# Reading an antibody interface with rice ATG12

The starting design is an antibody Fv that sits against the ubiquitin-like protein ATG12 of Oryza sativa subsp. japonica, holding the target's C-terminal tail between VH and VL. All structures and binding outcomes here are computed rather than measured.

Target: MAAVAAEQKKVVVHFRSTGNAPQLKQSKFKIGGNEKFLKIIDFLRRQIHQDTVFLYVNSAFSPNPDELIIDLYNNFGIDGQLVVNYASSMAWG

Starting design: VH: QVQLVQSGAEVKKPGASVKVSCKASGYTSNPAILHWVRQAPGQGLEWMGRIIHQDGYTKYAPRLQDRVTMTRDTSTSTVYMELSSLRSEDTAVYYCARYQVLVNMVYWGQGTTVTVSS VL: DVVMTQSPLSLPVTLGQPASISCKSSQSLLDSNGNTLLHWFQQRPGQSPRRLIYKVSNRASGVPDRFSGSGSGTDFTLKISRVEAEDVGVYYCMQSAQSPDTFGQGTRLEIK

Backbone model:
Amino acid sequence: MAAVAAEQKKVVVHFRSTGNAPQLKQSKFKIGGNEKFLKIIDFLRRQIHQDTVFLYVNSAFSPNPDELIIDLYNNFGIDGQLVVNYASSMAWG
Amino acid sequence: QVQLVQSGAEVKKPGASVKVSCKASGYTSNPAILHWVRQAPGQGLEWMGRIIHQDGYTKYAPRLQDRVTMTRDTSTSTVYMELSSLRSEDTAVYYCARYQVLVNMVYWGQGTTVTVSS
Amino acid sequence: DVVMTQSPLSLPVTLGQPASISCKSSQSLLDSNGNTLLHWFQQRPGQSPRRLIYKVSNRASGVPDRFSGSGSGTDFTLKISRVEAEDVGVYYCMQSAQSPDTFGQGTRLEIK
């Protein structure tokens, strides 16, 4: 029996900078739905070169880093996209 | 308001490990950054590292990075600091400090005395 | 590591008189956004530390206005305009511009 590799559902993630967080050159990315939210956090940390970043869906919900992207999309996605807001912070104020 | 309660005092032998907890109660907001700072008897403050509560990302003081591990449990609003291969020089009061970003407040635990004696 | 040097290490002060504490860093504390990441902490006898001033001159919530911070480059100052009995304790400057975060040695303020 041949195991058929099923194509994973992809989700378009749209990053939006808030406050003084650095802007991304490209703000939209396709991410596999089976990936964890942590992958997005780590990606953003690398892209803006800042360790203390915080990511939100909607205005205030901080997803658990173990949640799947497809689950977040199903709960919060709009028009084929999952909008993820991000901010950076000082460590002590 | 937020209160941080740390686990109780510990007495350890050299070579052992200690794990100190820091639990937040009351109103807490995300995002938060948790620092661990220790103070040897009669001495000043030493920063050990920090953990970002949302995703568990850590940064450790290089002098301790081979011996320290910080973790968190988001469901209980608790962070942990584990220090291994204990030496007498690790005798100190260990403080957790929680920076709550959106309200620009820093809260401190009561401190945990760890005594390492041969 | 960035070395933070405080002076004096011991500061006896008469009640109601001003106090001044110096903190010098071994290198610039400026971040890429133009913030100077120098902070002051107070530790009263038998208590946990408390953030007093952040980013050179910003008073933390609940800190009396008799406390002020100033400085630039590598030289910083904490001032108390009129010392009160409750101000007894040890004061630390600390930088968070470069990992690891580092504290000064502390300045012990006492009422004489």
């Amino acid at each position: 029996m041949a195991a058929v590799a099923a194509e994973q559902k992809k989700v378009v993630v749209h990053f939006r900078s808030t406050g003084n967080a650095p802007q991304l050159k490209q703000s939209k990315f396709k991410i596999g739905g089976n990936e964890k939210f942590l992958k997005i956090i780590d990606f953003l940390r690398r892209q803006i070169h800042q360790d203390t970043v915080f990511l939100y869906v909607n205005s205030a919900f901080s997803p658990n880093p173990d949640e799947l992207i497809i689950d977040l999309y199903n709960n919060f996605g709009i028009d084929g996209q999952l909008v993820v807001n991000y901010a950076s912070s000082m460590a002590w104020g | 308001q937020v209160q941080l309660v740390q686990s109780g005092a510990e007495v350890k032998k050299p070579g052992a490990s200690v794990k100190v907890s820091c639990k937040a109660s009351g109103y807490t907001s995300n995002p938060a950054i948790l620092h661990w700072v220790r103070q040897a008897p009669g001495q000043g403050l030493e920063w050990m590292g920090r953990i970002i509560h949302q995703d568990g990302y850590t940064k450790y003081a290089p002098r301790l990075q081979d011996r320290v591990t910080m973790t968190r449990d988001t469901s209980t609003s608790t962070v942990y600091m584990e220090l291994s291969s204990l030496r007498s020089e690790d005798t100190a009061v260990y403080y957790c400090a929680r920076y709550q970003v959106l309200v620009n407040m820093v809260y401190w635990g009561q401190g945990t005395t760890v005594t390492v004696s041969s | 590591d960035v070395v933070m040097t405080q002076s004096p290490l011991s500061l006896p002060v008469t009640l109601g008189q001003p106090a001044s504490i110096s903190c010098k860093s071994s290198q610039s504390l400026l971040d890429s956004n133009g913030n100077t990441l120098l902070h002051w902490f107070q530790q009263r006898p038998g208590q946990s530390p408390r953030r007093l001033i952040y980013k050179v001159s910003n008073r933390a919530s609940g800190v009396p206005d008799r406390f002020s911070g100033s400085g630039s480059g590598t030289d910083f100052t904490l001032k108390i305009s009129r010392v009160e009995a409750e101000d007894v304790g040890v004061y630390y400057c600390m930088q968070s511009a470069q990992s690891p975060d580092t504290f000064g040695q502390g300045t012990r303020l006492e009422i004489k």

Numbering is sequential along each chain. Binder residues carry a VH or VL label, and unlabelled residues belong to the target.

In the target's tail, Trp92 occupies a pocket whose lining includes VH His35, VH Tyr99, VL His39 and VL Met94. CDR-H1 rests against Phe54 on a target strand, while CDR-H2 forms salt bridges with Arg45 on a helix and Asp51 in a loop.

This is our first baseline, meaning the best design so far. Swaps carry forward only when their design becomes the baseline.

## Design 1

Imagine the baseline with VH p.Pro31Leu and VL p.His39Leu. How would its affinity compare?

Result: Predicted affinity is roughly unchanged, so the baseline stays. VH Leu31 keeps proline's contact with Phe54 and also reaches Tyr56 and Ser62, while VL Leu39 takes histidine's place against Trp92. The broader contact brings no clear benefit here.

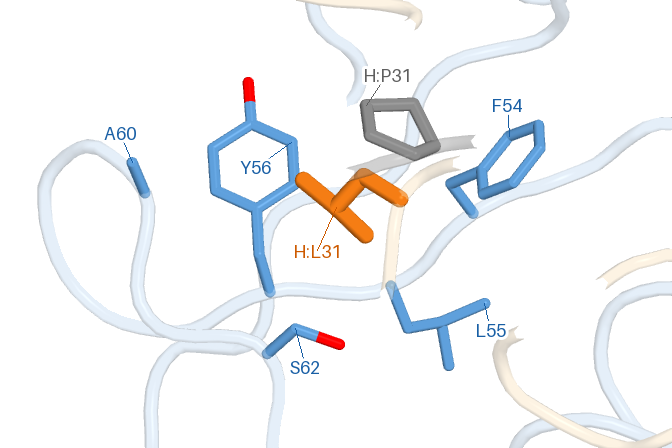
VH p.Pro31Leu near Phe54, Tyr56 and Ser62, with the old side chain gray, the new one orange and target residues blue. These views use one predicted model apiece and draw its polar contacts as dashes; a bond that most other predictions lack is treated as absent in the text.

## Design 2

Is binding increased, decreased or unchanged by VH p.Tyr57Gln with VL p.Asn33Tyr?

Result: Predicted binding decreases. VH Tyr57 lies against Arg45 and hydrogen-bonds to Asp51, whereas glutamine only grazes them. VL Tyr33 gains a hydrogen bond to Gln50, apparently too little to compensate.

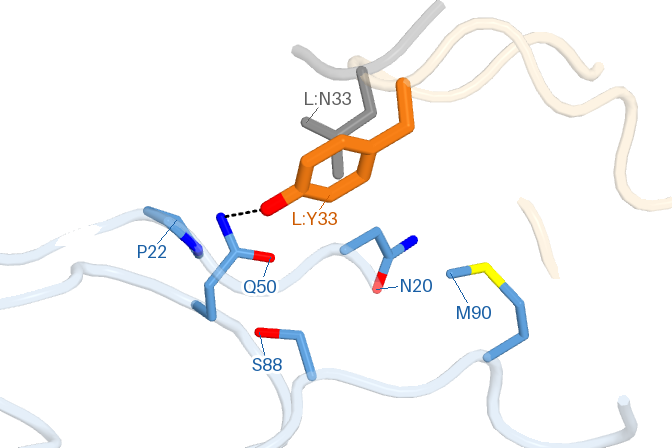
VL p.Asn33Tyr near target Gln50 and Met90.

## Design 3

Does a design with VH p.Asn30Tyr, VH p.His35Phe and VH p.Tyr99Leu lose affinity?

Result: Yes, a loss is predicted. VH Tyr30 reaches Ala60, but VH Phe35 and VH Leu99 give up Ala91 while retaining Trp92. Phenylalanine cannot reproduce histidine's hydrogen bond to the Ala91 backbone, a plausible part of the cost.

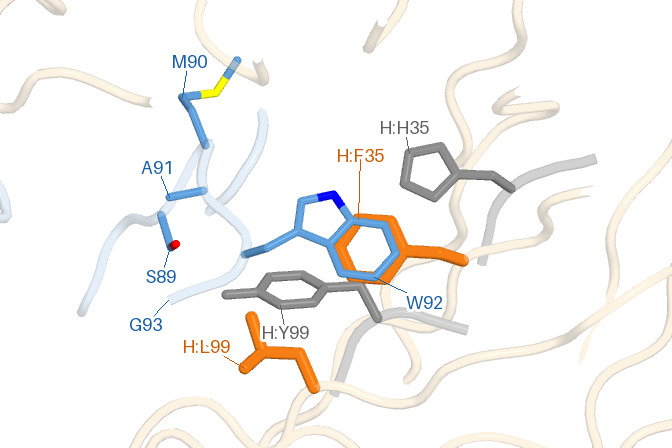
VH p.Tyr99Leu and VH p.His35Phe near target Ala91 and Trp92.

## Design 4

True or false: VH p.Gln54Glu with VH p.Val101Ser would outperform the baseline.

Result: False, the two are predicted to tie. VH Glu54 loses glutamine's hydrogen bond to the Leu55 backbone, and VH Ser101 largely releases Phe54 and Ser89. New contacts between VH Tyr57 and the target helix may offset these losses.

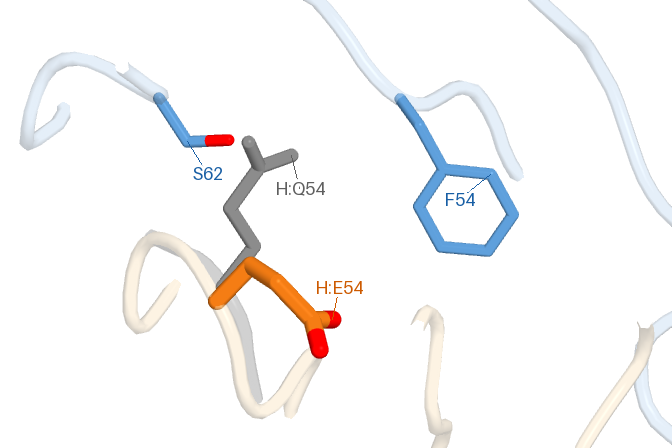
VH p.Gln54Glu near target Phe54 and Ser62, with the old binder laid onto the new pose.

## Design 5

How does VH p.Asp55Ile with VL p.Met94Ile compare with the baseline?

Result: It probably falls short in predicted affinity. VH Ile55 still touches Ile41 and removes a negative charge near Asp42, but it forfeits the Arg45 salt bridge, which may matter more. VL Ile94, like methionine, contacts Trp92.

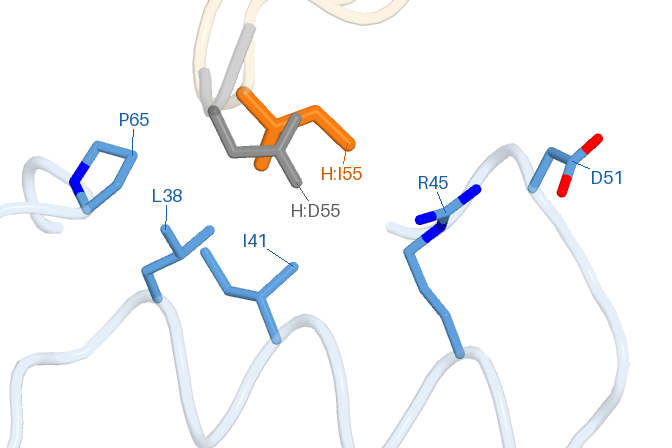
VH p.Asp55Ile near target Ile41, Arg45 and Pro65.

## Design 6

Do VH p.Tyr99Ile, VH p.Met105Glu and VL p.His39Leu together enhance affinity?

Result: Yes, predicted affinity is enhanced, and this becomes the baseline. VH Ile99 keeps Trp92 but drops tyrosine's contacts with Ala91 and Gly93. VL Leu39 also meets Trp92, and VH Val37 joins in, suggesting that an aliphatic lining suits the indole ring. VH position 105 makes no steady contact before or after, and no single swap can claim the gain.

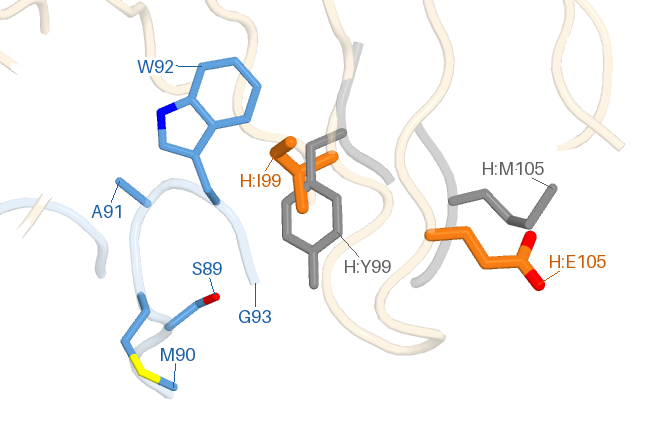
VH p.Tyr99Ile and VH p.Met105Glu with target Ala91, Trp92 and Gly93.

## Design 7

Suppose we add VH p.Pro31Leu and VH p.Leu34Asn. Where would affinity stand?

Result: Predicted affinity is slightly higher, making this the baseline. VH Leu31 again extends from Phe54 to Tyr56 and Ser62, and VH Gln54 gains a hydrogen bond to Ser62. Neither residue at VH position 34 steadily touches the target, so any contribution there is presumably indirect.

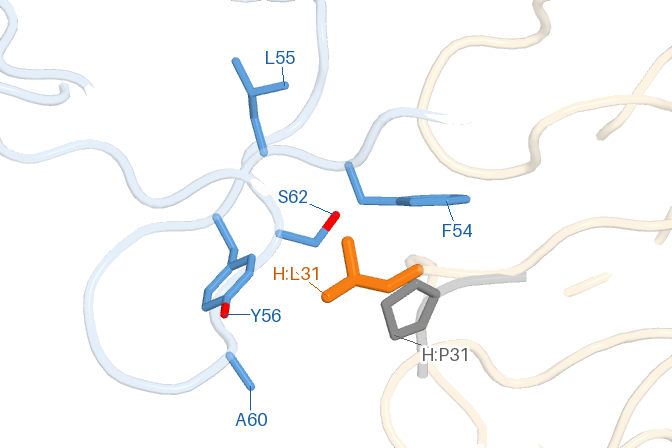
VH p.Pro31Leu near target Phe54, Tyr56 and Ser62.

## Design 8

Would you class binding with VH p.Ile52Arg and VH p.Tyr57Val as increased, decreased or unchanged?

Result: Predicted binding is sharply decreased. VH Arg52 hydrogen-bonds to the Asp51 backbone but brings positive charge close to Arg45, and the short VH Val57 loses tyrosine's contacts. The salt bridges from VH Asp55 and VH Lys59 also disappear, so repulsion and lost packing may both contribute.

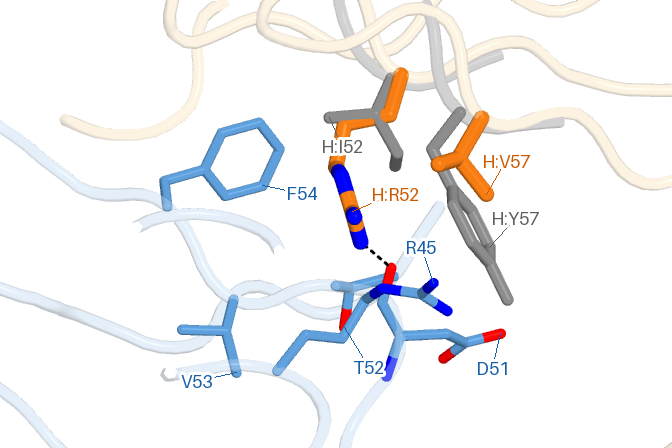
VH p.Ile52Arg and VH p.Tyr57Val near target Arg45 and Asp51.

## Design 9

Is affinity lost with VH p.His35Ile, VH p.Asp55Met and VL p.Leu39Pro?

Result: Yes, modelled affinity drops. The nonpolar VH replacements remove the hydrogen bond to the Ala91 backbone and the salt bridge to Arg45, echoing designs 3 and 5. VL Pro39 still touches Trp92, although proline could strain the local backbone.

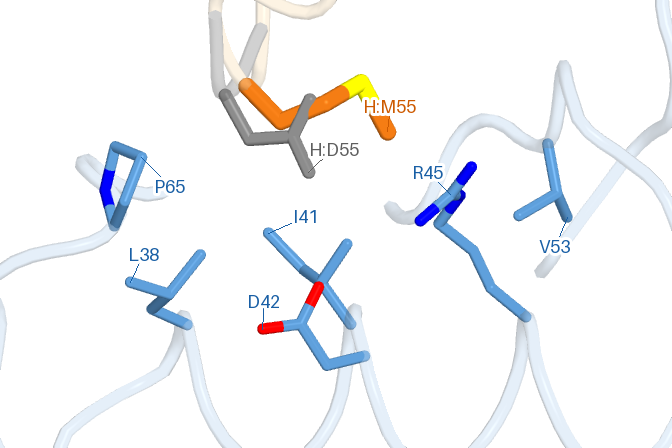
VH p.Asp55Met near target Ile41, Asp42 and Arg45.

## Design 10

True or false: VH p.Thr28Ile with VL p.Leu39His would outperform the baseline.

Result: False, it is expected to underperform. VH position 28 has no steady contact either way, which points toward the restored VL His39. That histidine touches Trp92 and adds a hydrogen bond to the Ala91 backbone, yet CDR-H1 loses contacts with Thr52, Phe54 and Ala91. Leucine may suit this version of the pocket better.

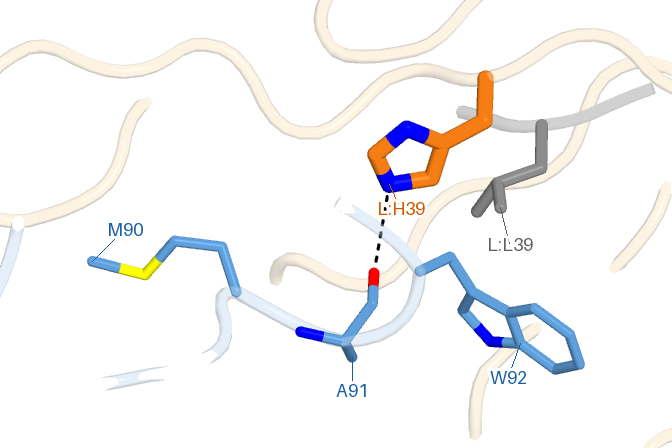
VL p.Leu39His near target Ala91 and Trp92.

## Design 11

How does a design with VH p.Arg50Val, VH p.Tyr57Lys and VL p.Met94Phe compare in affinity?

Result: It is predicted to fall far short of the baseline. VH Val50 loses arginine's contact with Ala91, and VH Lys57 sets a positive charge beside Arg45, a likely penalty. VL Phe94 maintains contact with Trp92.

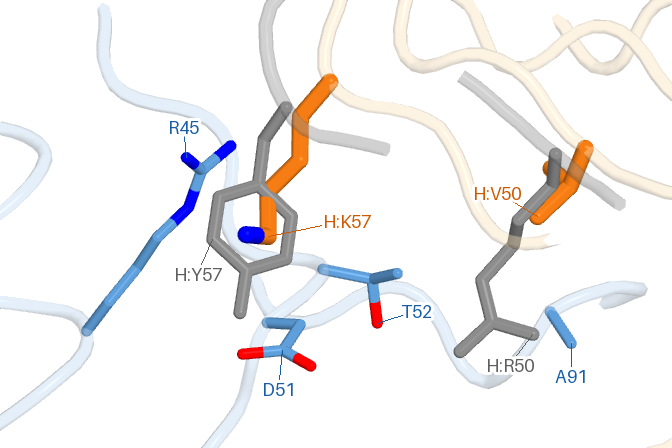
VH p.Tyr57Lys and VH p.Arg50Val near target Arg45, Asp51 and Ala91.

## Design 12

Does VH p.Ile33Leu with VH p.Tyr57Leu show enhanced affinity?

Result: Yes, computed affinity rises, and this becomes the baseline. VH Leu57 loses tyrosine's hydrogen bond but stays against both Arg45 and Asp51, as glutamine, valine and lysine do not. VH Leu33 keeps Phe54 and Ala91 while releasing Thr52. A new salt bridge from VH Arg50 to Asp51 may help explain the pair's gain.

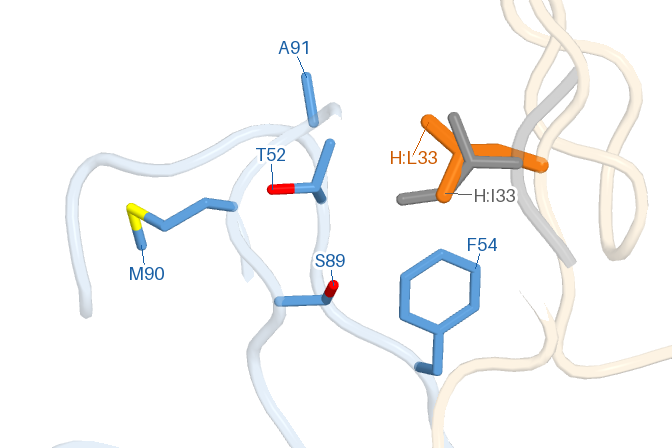
VH p.Ile33Leu near target Thr52, Phe54 and Ala91.

## Design 13

Picture the baseline with VH p.Ile99Asn and VL p.Ser96Tyr. How would affinity compare?

Result: Predicted affinity is comparable, so the baseline stays. VH Asn99 trades packing against Trp92 for a hydrogen bond to the Ala91 backbone. Where serine only skims the tail, VL Tyr96 meets Met90 and Trp92 and bonds to the Gly93 backbone, perhaps balancing the exchange.

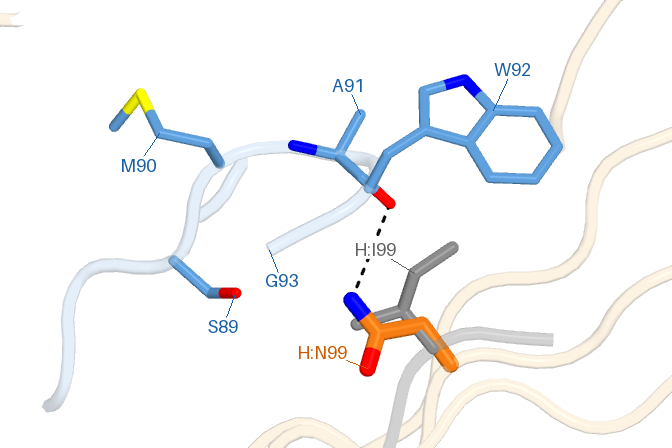
VH p.Ile99Asn near target Ala91 and Trp92.

## Design 14

Do VL p.Leu39Met and VL p.Met94Val increase binding, decrease it or leave it unchanged?

Result: Modelled binding is essentially unchanged, and neither swap is kept. VL Met39 preserves contact with Trp92, while the shorter VL Val94 loses it. The pocket seems to tolerate some reshuffling of its hydrophobic lining.

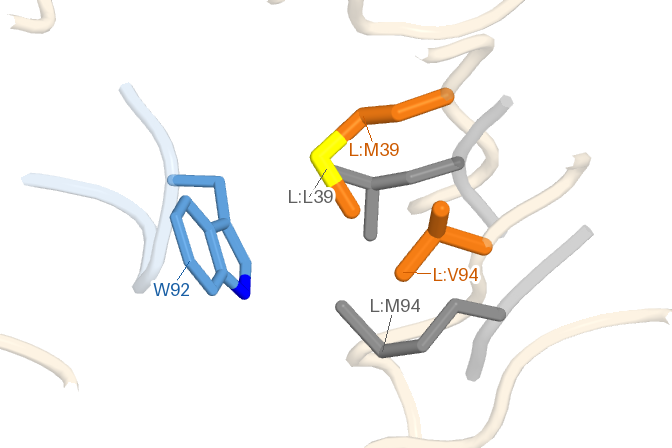
VL p.Leu39Met and VL p.Met94Val near target Trp92.

## Design 15

Does combining VH p.Ile52Asp, VH p.Glu105Arg and VL p.Gln98Glu cost affinity?

Result: Yes, the predicted loss is large. VH Asp52 gains a salt bridge to Arg45 but gives up isoleucine's contacts with Asp51 and Thr52. VH Arg50 loses its own bridge, and VH Leu57 leaves Arg45. Charge at VH position 52 may disrupt this patch, though the other swaps, which lack steady contacts, could act indirectly.

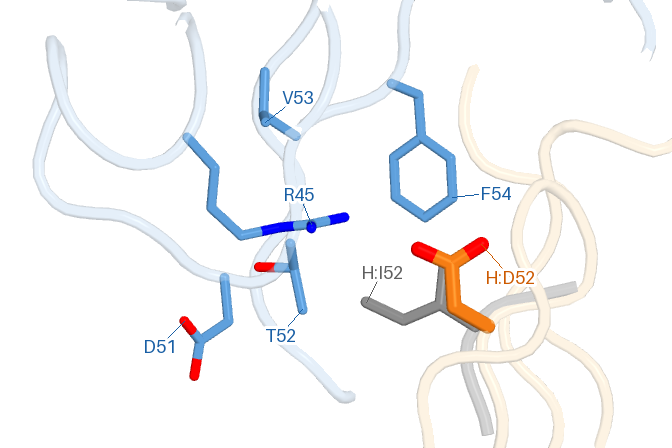
VH p.Ile52Asp near target Arg45, Asp51 and Phe54.

## Design 16

True or false: VH p.Leu31Ile with VH p.Asn104Ser would outperform the baseline.

Result: False, the prediction is a tie. VH Ile31 adds Phe54 to leucine's contacts, while VH Ser104 draws back from Gly93. Elsewhere, VH Lys59 gains a bridge to Asp51 and VH His35 loses its bond to Ala91, so gains and losses may cancel.

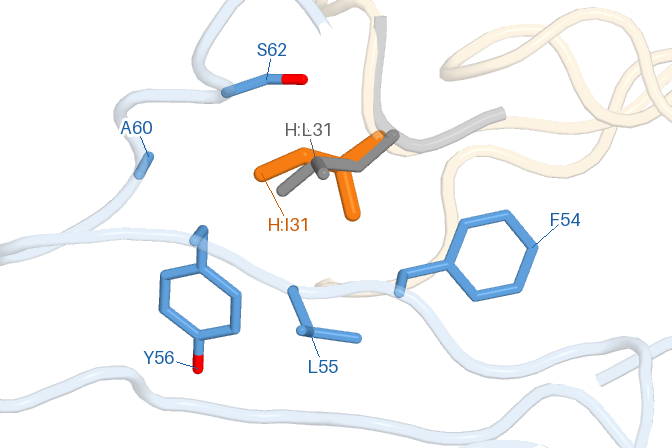
VH p.Leu31Ile near target Phe54, Tyr56, Ala60 and Ser62.

## Design 17

Where do VH p.Leu33Trp, VL p.Asn35Tyr and VL p.Tyr54Leu leave affinity?

Result: Predicted affinity closely matches the baseline, which stays. VH Trp33 covers more surface than leucine and hydrogen-bonds to Ser89 and the Met90 backbone. VL Tyr35 settles against Met90, and VL Leu54 retains Gly93. Loss of the bridge between VH Arg50 and Asp51 may offset the added contact.

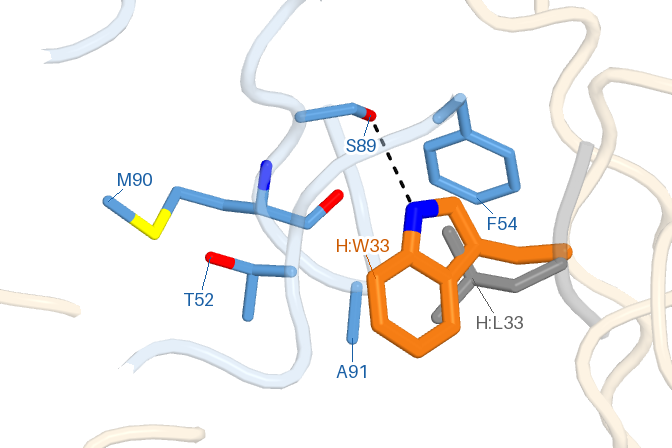
VH p.Leu33Trp near target Phe54, Ser89 and Met90.

## Design 18

Is affinity enhanced by VH p.Leu31Asn with VH p.Leu33Ile?

Result: No, predicted affinity is greatly diminished. VH Asn31 touches Phe54 and hydrogen-bonds to Ser62 but abandons Tyr56 and Ala60, while VH Ile33 regains Thr52. Lost hydrophobic cover may contribute, though the contacts do not readily explain so large a drop.

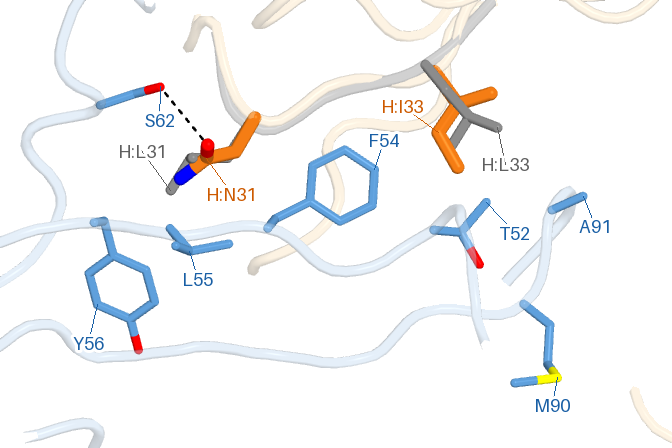
VH p.Leu31Asn and VH p.Leu33Ile near target Thr52, Phe54, Tyr56 and Ser62.

## Design 19

Imagine adding VH p.Ala32Val, VH p.Leu102Phe and VL p.Ser96Phe. How would affinity compare?

Result: Predicted affinity is lower. VH Val32, like alanine, only brushes Phe54. VH Phe102 keeps Tyr56 but loses Ala60, and VL Phe96 gains contact along the tail. The added bulk may shift the fit, since VH Leu33 leaves Phe54 and VH Arg50 loses its bridge to Asp51.

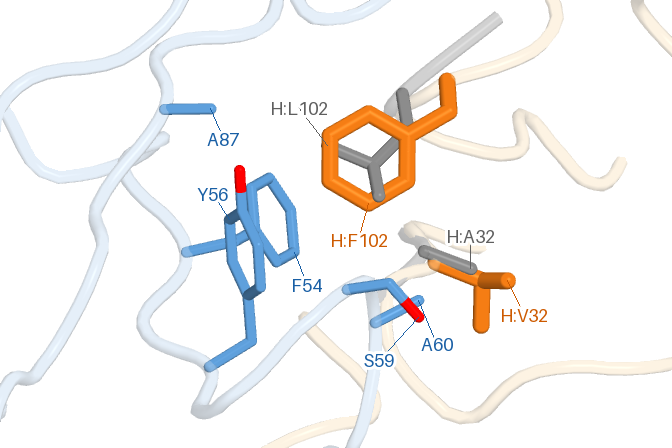
VH p.Leu102Phe and VH p.Ala32Val near target Phe54, Tyr56 and Ala60.

## What this target wants from a binder

The best overall is design 12, predicted to bind far better than the start. It carries VH p.Pro31Leu, p.Ile33Leu, p.Leu34Asn, p.Tyr57Leu, p.Tyr99Ile and p.Met105Glu, together with VL p.His39Leu.

Final design: VH: QVQLVQSGAEVKKPGASVKVSCKASGYTSNLALNHWVRQAPGQGLEWMGRIIHQDGLTKYAPRLQDRVTMTRDTSTSTVYMELSSLRSEDTAVYYCARIQVLVNEVYWGQGTTVTVSS VL: DVVMTQSPLSLPVTLGQPASISCKSSQSLLDSNGNTLLLWFQQRPGQSPRRLIYKVSNRASGVPDRFSGSGSGTDFTLKISRVEAEDVGVYYCMQSAQSPDTFGQGTRLEIK

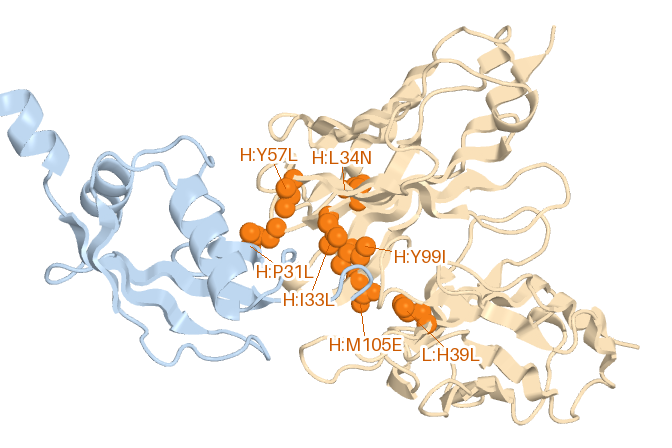
The final complex, with the target pale blue, the binder pale orange and side chains that differ from the start as orange spheres.

Around Trp92, the predictions favor a largely hydrophobic pocket that includes VH Ile99 and VL Leu39. Polar partners complete it: VL Asp101 hydrogen-bonds to Trp92, and VH His35 and VL Arg51 hold the tail's backbone. Along Phe54, Tyr56 and Ala60, they favor nonpolar cover from VH positions 31, 33 and 102, with leucine serving at each.

The patch around Arg45 and Asp51 appears especially demanding. Here the predictions favor uncharged packing from VH Ile52 and VH Leu57, flanked by salt bridges from VH Asp55 to Arg45 and from VH Arg50 to Asp51.

They disfavor designs with either charge at VH position 52, lysine, glutamine or valine at VH position 57, asparagine at VH position 31, or nonpolar replacements for VH His35 and VH Asp55. Because the swaps come in groups, each preference remains an inference. An added hydrogen bond or larger side chain does not reliably improve predicted binding, so weigh every new contact against those its neighbours lose.